The target is a PPC domain-containing protein from Clostridium perfringens.

Target sequence: MEIIECLYSIDIQNPSDLNIVVENLDNIKMNWLLYSADDLSNYVDYANVGGNKLSNTCKLNPGKYYLCVYQFENSGTGNYTVNLQNK

Starting antibody Fv, with heavy (HC) and light (LC) chains each numbered sequentially: VH: EVQLVQSGAEVKKPGDSLKISCKGSGYTFTDYWIGWVRQKPGKGLEWMGIISPYDSDTRYSPSSLGQVSISVDKSISTAYLQWSSLKASDTAMYYCARAREPTESTKLNGILAYWGQGTLVTVSS VL: QSVLTQPPSVSAAPGQKVTISCSGSNSNVDQLIASWYQQLPETAPKLLIYENDKRASGIPDRFSGSKSGTSATLGITGLQTGDEADYYCGTWEVRRDYGVFGTGTKVTVL

Predicted starting complex, target first:
């Protein structure tokens, strides 16, 4: 599956609580979905509500993951930042 | 107990404006999203939109966007669905429903846990 | 616009089991996190199942839900005449940020 939005690859070595923060810099409606590389048909976590920060802490088993950021076309496109931090 | 009480049935003509209401009680109104669901005669459920009463953040289905307006007056714990110009095809039962999702959640998943009794809107010439 | 497809109707005798499928294509939904609603004749819908397999409060355990990929299933065992109703699956289109109901299934008790 090809996603029009940005895709980030995340490699988790040990069971982790990963804090994912996507900050919306241009006030564009957006969300993010997290997929395991083992199953691209099913997201394992997401964020779709909130002001300028779309934040969630995800409990992840070791493995490779893809973070997909989606910007809604009716809102245009804009800049954002992605911050990942193990807890 | 959680209750959603909707305004009474409406008989209207094409071109009329209309605002129907949904009053929530038995919980803190601003803590949960409120949705609107339409059901045309003999047809299935059609999701229309959802609003956070905390900050009025609103999501519409593609078919409802630009066709209706969803709003709240949190001072009286009431959500509204509003048309500026009704069409005969707007004839339907309209339900409000309280989401299971709290307004503080970072995840909106649209699960509708409590439902109003419905408001029948009939639009005919 | 996303579509969740259900069979138009299912039927069985009292005491039997029925299952109702709910499926989206990969172009309609990423992942199906399903809810299920019962609508008895002339009444508002009622939540039965949320998050694929969790029963809402007061719902008897003869109602069950499951999911496989982009498909979800509602099961009703010990079918009773009071189960004669329309049943809808529902999901959230996370990437497109709106709710979707399935096409609906009429359950008839024979």
């Amino acid at each position: 599956m090809e996603i029009i939005e940005c895709l980030y690859s995340i490699d988790i070595q040990n069971p982790s609580d990963l804090n994912i923060v996507v900050e919306n810099l241009d006030n564009i409606k957006m969300n993010w979905l997290l997929y395991s590389a083992d199953d691209l048909s099913n997201y394992v976590d997401y964020a779709n509500v909130g002001g300028n920060k779309l934040s969630n802490t995800c409990k992840l088993n070791p493995g490779k993951y893809y973070l997909c950021v989606y910007q809604f076309e009716n809102s245009g496109t804009g800049n954002y930042t992605v911050n990942l931090q193990n807890k | 107990e959680v209750q959603l009480v909707q305004s009474g049935a409406e008989v209207k003509k094409p071109g009329d404006s209309l605002k129907i209401s949904c009053k929530g009680s038995g919980y803190t109104f601003t803590d949960y999203w409120i949705g609107w669901v339409r059901q045309k005669p003999g047809k299935g459920l059609e999701w229309m939109g959802i609003i956070s009463p905390y900050d009025s953040d609103t999501r519409y289905s593609p078919s409802s966007l630009g066709q209706v307006s969803i709003s709240v007056d949190k001072s009286i714990s009431t959500a509204y669905l509003q048309w500026s110009s009704l069409k005969a095809s707007d004839t339907a039962m309209y339900y409000c429903a309280r989401a299971r999702e709290p307004t503080e959640s970072t995840k909106l998943n649209g699960i509708l846990a409590y439902w109003g009794q419905g408001t029948l809107v009939t639009v005919s010439s | 616009q996303s579509v969740l497809t259900q069979p138009p109707s299912v039927s069985a005798a009292p005491g039997q089991k029925v299952t109702i499928s709910c499926s989206g294509s990969n172009s309609n939904v990423d992942q199906l996190i399903a809810s299920w609603y019962q609508q008895l004749p002339e009444t508002a819908p009622k939540l039965l199942i949320y998050e694929n397999d969790k029963r809402a409060s007061g719902i008897p355990d003869r109602f069950s839900g499951s999911k496989s990929g982009t498909s979800a299933t509602l099961g009703i065992t010990g079918l009773q005449t009071g189960d004669e109703a329309d049943y809808y699956c529902g999901t959230w289109e996370v990437r497109r940020d709106y709710g979707v109901f399935g096409t609906g299934t009429k359950v008839t008790v024979l």

All structures are modelled, and every gain, loss or tie in binding comes from computation rather than measurement.

The first trial combines HC Trp33Phe in CDR-H1 with HC Lys107Asp in CDR-H3, and predicted affinity falls sharply. In the starting design, our first baseline, HC Trp33 rests against target Val49, while HC Lys107 lies on target Tyr46 and forms a salt bridge with Asp45. The variant has no reliable pose. An acid facing target Asp45 plausibly repels it, although the smaller ring at HC 33 may also matter.

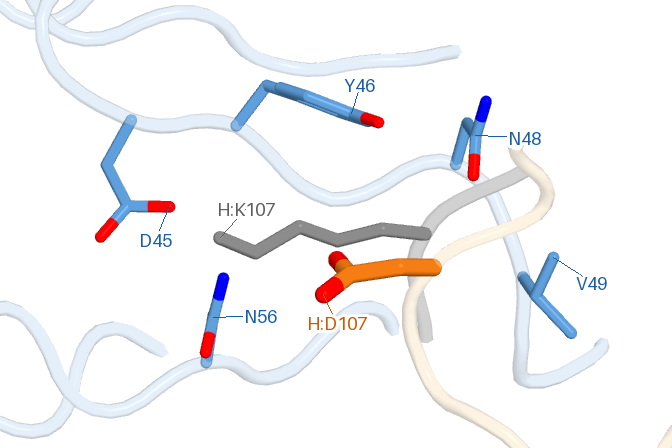
HC Lys107Asp near target Asp45 and Tyr46, with the old side chain gray, the new one orange and target residues blue. These views use one predicted model apiece and draw its polar contacts as dashes; a bond that most other predictions lack is treated as absent in the text.

HC Ser105Gly in CDR-H3 with LC Arg95Ala in CDR-L3 is predicted to impair binding severely. HC Ser105 only grazes target Val49, whereas LC Arg95 packs against target Leu33 and Tyr70. Again the model cannot place the binder with confidence. Losing the long arginine is the likelier cause, but the pairing leaves that open.

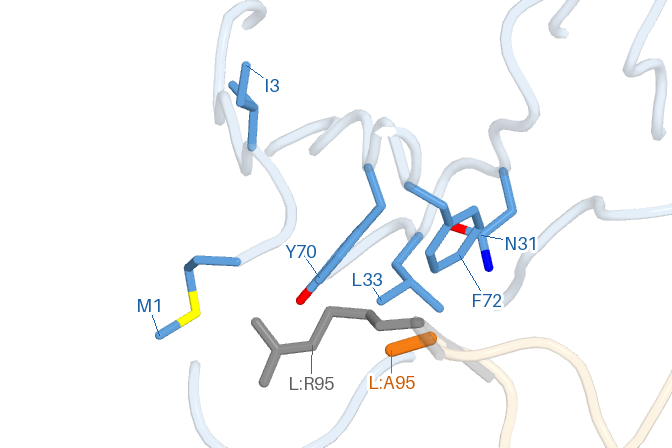
LC Arg95Ala near target Asn31, Leu33 and Tyr70.

HC Leu108Met in CDR-H3 with LC Ile33Arg in CDR-L1 is predicted to improve binding. HC 108 keeps its backbone hydrogen bond to target Asn48. Where isoleucine hardly reached target Tyr43, LC Arg33 packs against it and hydrogen-bonds to its backbone and to Asn42. A long donor seems to suit this polar loop, though neither replacement is tested alone. Both enter the baseline.

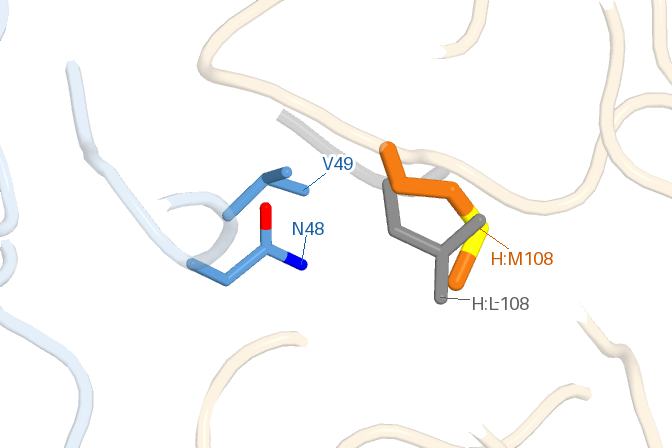
HC Leu108Met beside target Asn48 and Val49.

With LC Val94Asn and LC Arg95Phe, both in CDR-L3, computed binding goes down steeply. Asparagine gains a hydrogen bond to target Tyr43 but gives up valine's packing on Tyr46. Phenylalanine still touches target Tyr70, yet cannot make the hydrogen bonds to Tyr35 and Tyr70 that arginine makes in this baseline. LC Arg33 also loses its bond to target Asn42.

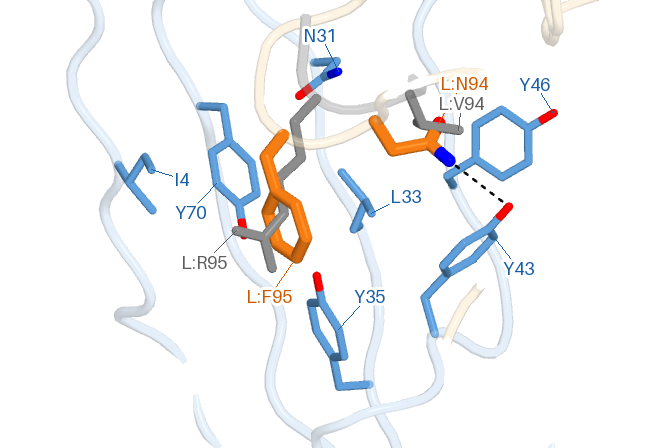
LC Val94Asn and Arg95Phe among target Tyr35, Tyr43, Tyr46 and Tyr70.

LC Arg95Ser is predicted to diminish binding greatly, and no dependable pose emerges. This single replacement shows how much rests on the arginine. Serine can donate a hydrogen bond, but is probably too short to reach target Tyr35 and Tyr70.

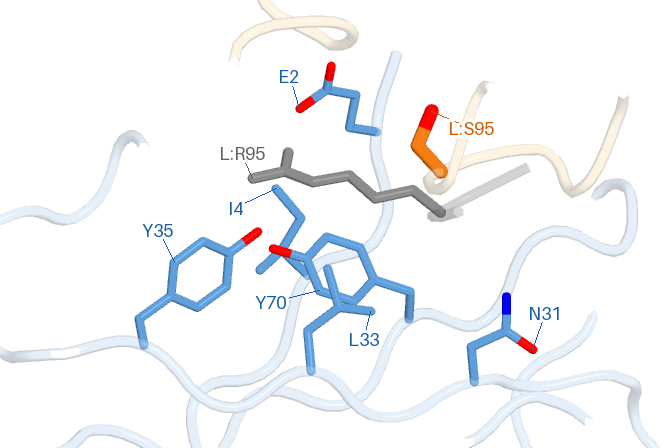
LC Arg95Ser, overlaid on the earlier pose, near target Tyr35 and Tyr70.

When LC Arg33Trp is paired with LC Arg96Gln in CDR-L3, predicted affinity falls. Tryptophan keeps no steady contact with the target, so the bonds to its Asn42 and Tyr43 disappear despite the added bulk. Glutamine turns a salt bridge with target Glu2 into a neutral hydrogen bond and packs on Phe72. Either loss could contribute.

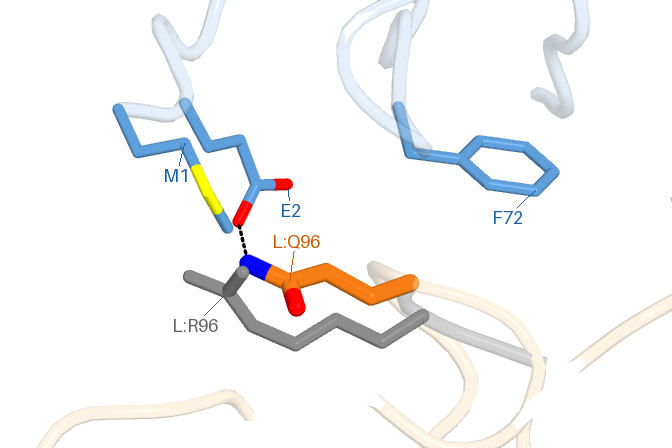
LC Arg96Gln near target Glu2 and Phe72.

LC Asp97Ser, in CDR-L3, is predicted to boost binding. Serine drops aspartate's hydrogen bond to target Asn48 but stays against Phe72. The gains appear on the other chain: HC Arg59 in CDR-H2 no longer sits near the like charge of target Lys29 and packs on Phe72, while framework HC Tyr60 meets target Glu73 through packing and a backbone hydrogen bond. A small neutral residue may let the whole Fv settle better. The serine joins the baseline.

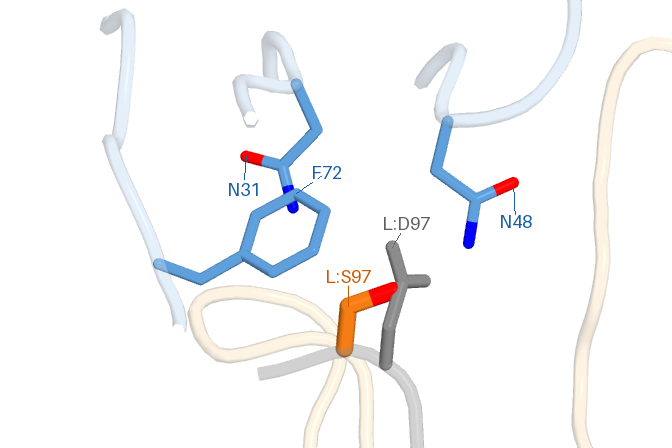
LC Asp97Ser near target Asn31, Asn48 and Phe72.

HC Asn109Phe in CDR-H3 with LC Arg33Ser sends computed binding far down. Phenylalanine packs on target Tyr46, which asparagine only brushed, but serine abandons arginine's contacts with target Asn42 and Tyr43. Nearby LC Asp30 loses its hold on target Tyr35 and Tyr43, suggesting that Arg33 helps position CDR-L1. The phenylalanine's own effect is unresolved.

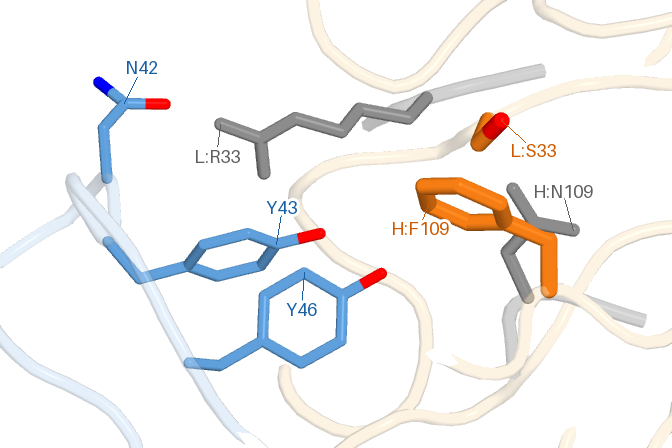
LC Arg33Ser and HC Asn109Phe with target Asn42, Tyr43 and Tyr46.

HC Lys107Gly is predicted to impair binding. Glycine makes a backbone hydrogen bond to target Tyr46, but has no side chain to lie on that ring or pair with Asp45. The new bond apparently cannot replace lysine's combination of charge and packing.

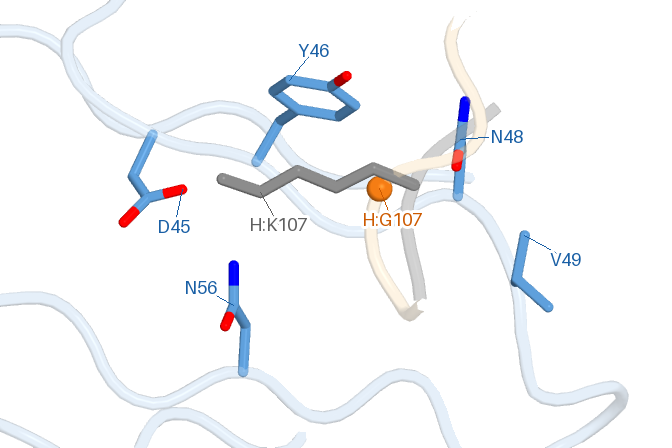
HC Lys107Gly near target Asp45 and Tyr46.

With HC Trp33Tyr and LC Arg33Leu, predicted affinity drops. Tyrosine preserves the packing on target Val49. Leucine, like tryptophan and serine at LC 33, makes no lasting target contact, and LC Asp30 again lets go of target Tyr35 and Tyr43. The pattern points toward the missing arginine, though the tyrosine may share responsibility.

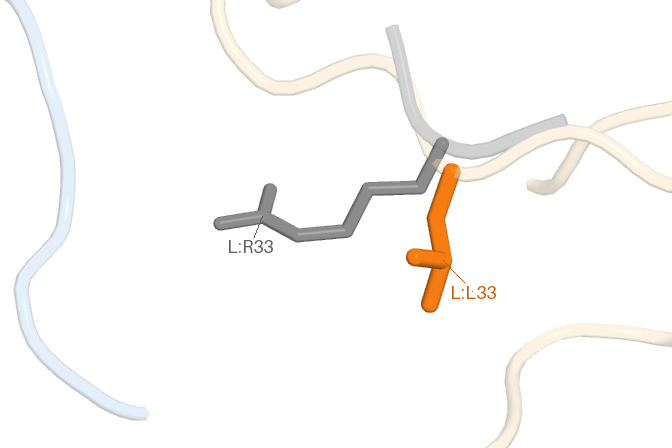
LC Arg33Leu, with the old binder overlaid on the new pose and no target residue close enough to draw.

LC Asp30Leu in CDR-L1 with LC Arg95Tyr is predicted to diminish binding. Aspartate hydrogen-bonds to target Tyr35 and packs on Tyr35 and Tyr43; leucine touches only Ser41. At LC 95, tyrosine keeps the backbone bond to target Asn31 and packs on Glu2 and Tyr70, but loses both hydrogen bonds to the target tyrosines. Packing seems an incomplete substitute for the polar contacts around target Tyr35.

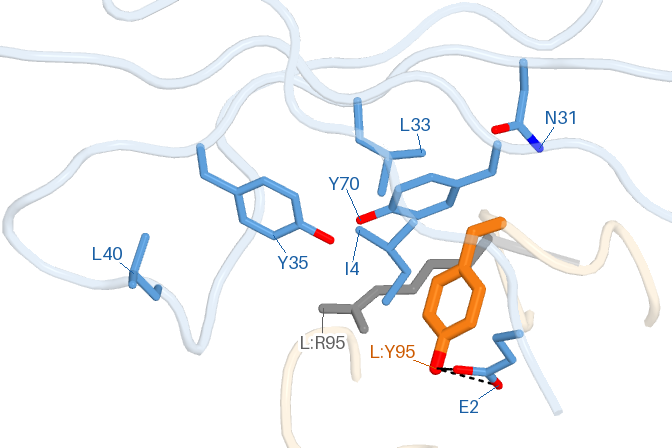
LC Arg95Tyr among target Glu2, Asn31, Tyr35 and Tyr70.

For LC Arg95Lys, computed binding goes down by a wide margin. Lysine retains the charge, packs on target Leu33 and Tyr70, and still hydrogen-bonds to Tyr70, but misses Tyr35. HC Arg59 also returns to the vicinity of target Lys29. Charge alone is therefore insufficient: arginine's broad guanidinium group probably matters because it can bridge both tyrosines.

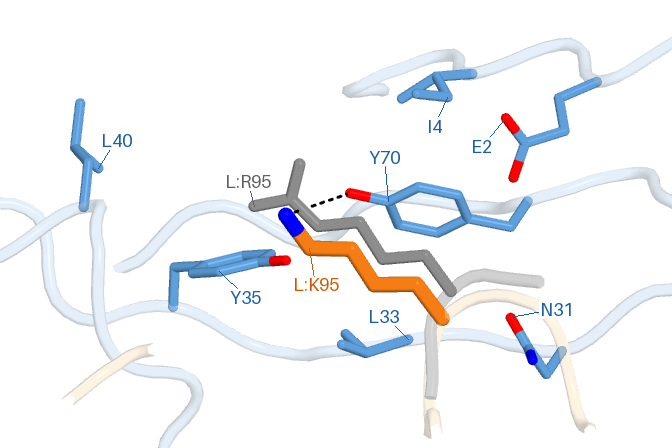
LC Arg95Lys near target Leu33, Tyr35 and Tyr70.

LC Arg96Ser leaves predicted affinity about the same, and the baseline keeps arginine. A hydrogen bond to target Glu2 replaces the salt bridge and packing there. This ion pair appears dispensable, which suggests that the earlier Arg33Trp and Arg96Gln pair suffered mainly at LC 33.

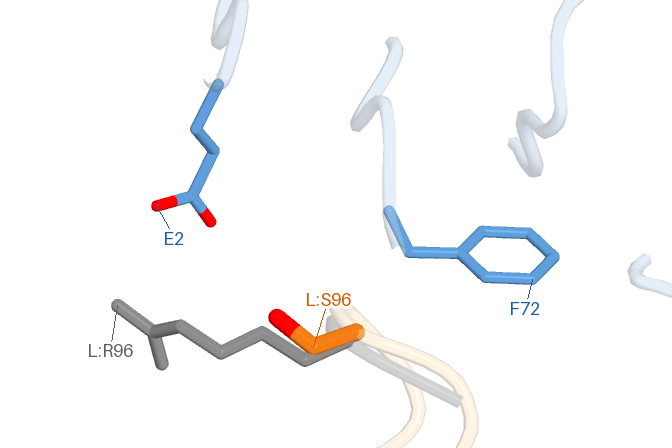
LC Arg96Ser near target Glu2 and Phe72.

HC Lys107Ala with HC Met108Val is predicted to impair binding heavily. Both new residues form backbone hydrogen bonds to target Tyr46, and valine adds packing on Val49. However, the salt bridge to target Asp45 is gone, as are the contacts of HC Arg59 and Tyr60 with target Phe72 and Glu73. Extra local contacts may come at the cost of the wider fit.

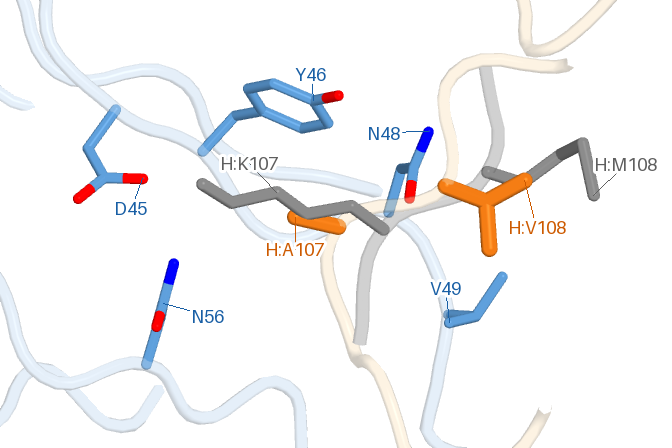
HC Lys107Ala and Met108Val near target Asp45, Tyr46, Asn48 and Val49.

With LC Trp92Asn in CDR-L3, predicted affinity falls a long way. Both residues only skim target Asn48, so direct contacts do not explain this. Elsewhere, HC Thr58, Arg59 and Tyr60 lose contacts with target Lys29, Phe72 and Glu73, respectively. The tryptophan may support the loops from within the antibody.

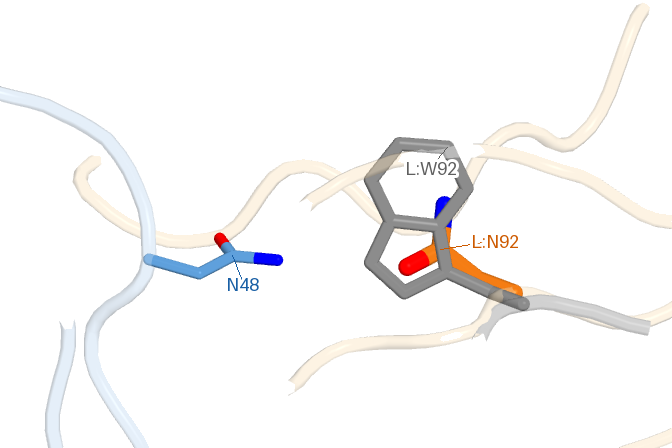
LC Trp92Asn near target Asn48.

When HC Thr106Ile in CDR-H3 is combined with LC Val94Met, predicted affinity rises. Isoleucine keeps the backbone-to-backbone bonds with target Asn48 and Val49 and adds packing on Asn56. Methionine stays against target Tyr43 and Tyr46, though valine's contacts with Asn31 and Leu33 are lost. Neighbouring LC Arg95 and Arg96 gain bonds to the backbones of target Leu40 and Gln71, and HC Thr58 gains one to target Lys29. The larger nonpolar side chains may seat the loops more snugly, but their effects cannot be separated. Both are carried into the baseline.

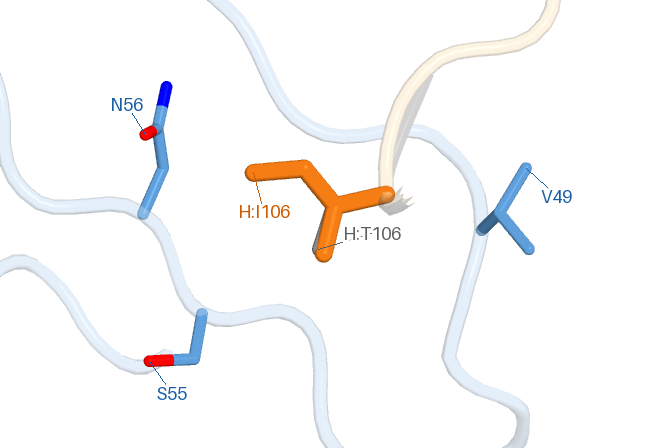
HC Thr106Ile near target Val49, Ser55 and Asn56.

HC Lys107Asn is predicted to diminish binding. Asparagine still packs on target Tyr46 but forms no salt bridge with Asp45, and HC Ile106 loses its backbone bond to target Asn48. As with glycine, the missing positive charge is the likely cost.

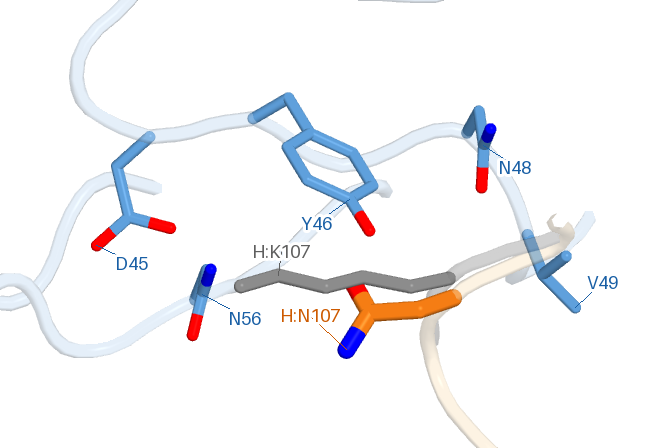
HC Lys107Asn near target Asp45, Tyr46 and Asn48.

With LC Asp30Lys and LC Met94Glu, computed binding goes down drastically, leaving no trustworthy pose. One replacement reverses the charge of the residue bonded to target Tyr35; the other puts an acid where methionine lay against target Tyr43 and Tyr46. Either could disrupt this aromatic patch.

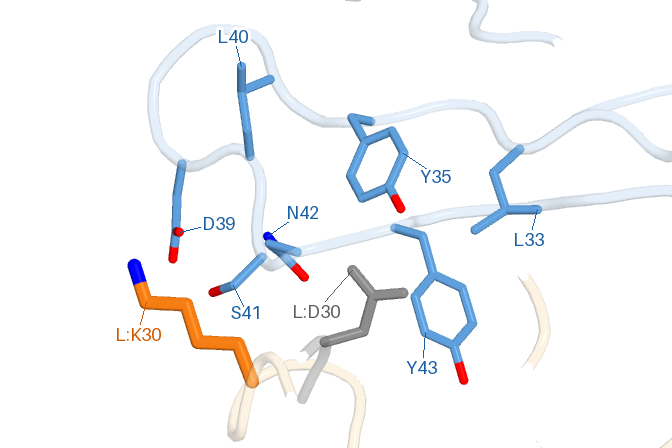
LC Asp30Lys, overlaid on the earlier pose, near target Tyr35, Ser41 and Tyr43.

The best design carries HC Thr106Ile and Leu108Met with LC Ile33Arg, Val94Met and Asp97Ser. Its modelled interface is confident, and its predicted binding is far better than that of the starting design.

Its sequence is: VH: EVQLVQSGAEVKKPGDSLKISCKGSGYTFTDYWIGWVRQKPGKGLEWMGIISPYDSDTRYSPSSLGQVSISVDKSISTAYLQWSSLKASDTAMYYCARAREPTESIKMNGILAYWGQGTLVTVSS VL: QSVLTQPPSVSAAPGQKVTISCSGSNSNVDQLRASWYQQLPETAPKLLIYENDKRASGIPDRFSGSKSGTSATLGITGLQTGDEADYYCGTWEMRRSYGVFGTGTKVTVL

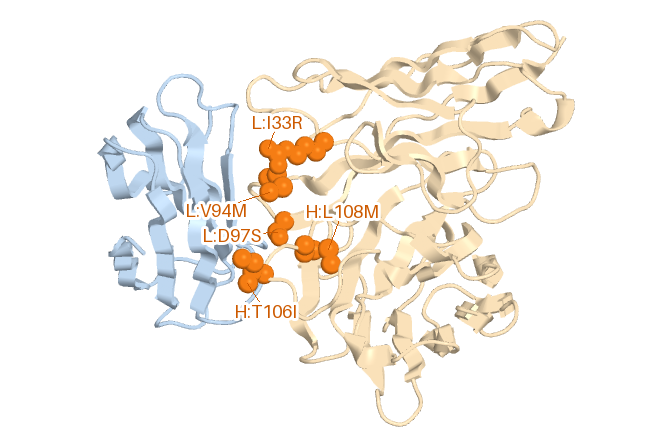
The final complex, with the target pale blue, the binder pale orange and side chains that differ from the start as orange spheres.

For this target, the predictions most clearly favor arginine at LC 95, reaching target Tyr35 and Tyr70, and lysine at HC 107, pairing with target Asp45 while lying on Tyr46. They also favor tryptophan at LC 92, despite its minimal contact, and small, neutral serine at LC 97 beside target Phe72. Evidence from paired replacements supports arginine at LC 33 and aspartate at LC 30 around target Tyr43 and Tyr35, along with nonpolar side chains at LC 94 and HC 106. The backbone bonds from CDR-H3 to target Asn48 and Val49 are worth preserving, while LC 96 tolerates serine.

The predictions argue against any tested substitute for LC Arg95, even lysine, against removing the positive charge at HC 107, and, less certainly, against polar or acidic residues at LC 94. They also disfavor changes that add local contacts while pulling HC Arg59 and Tyr60 away from target Phe72 and Glu73.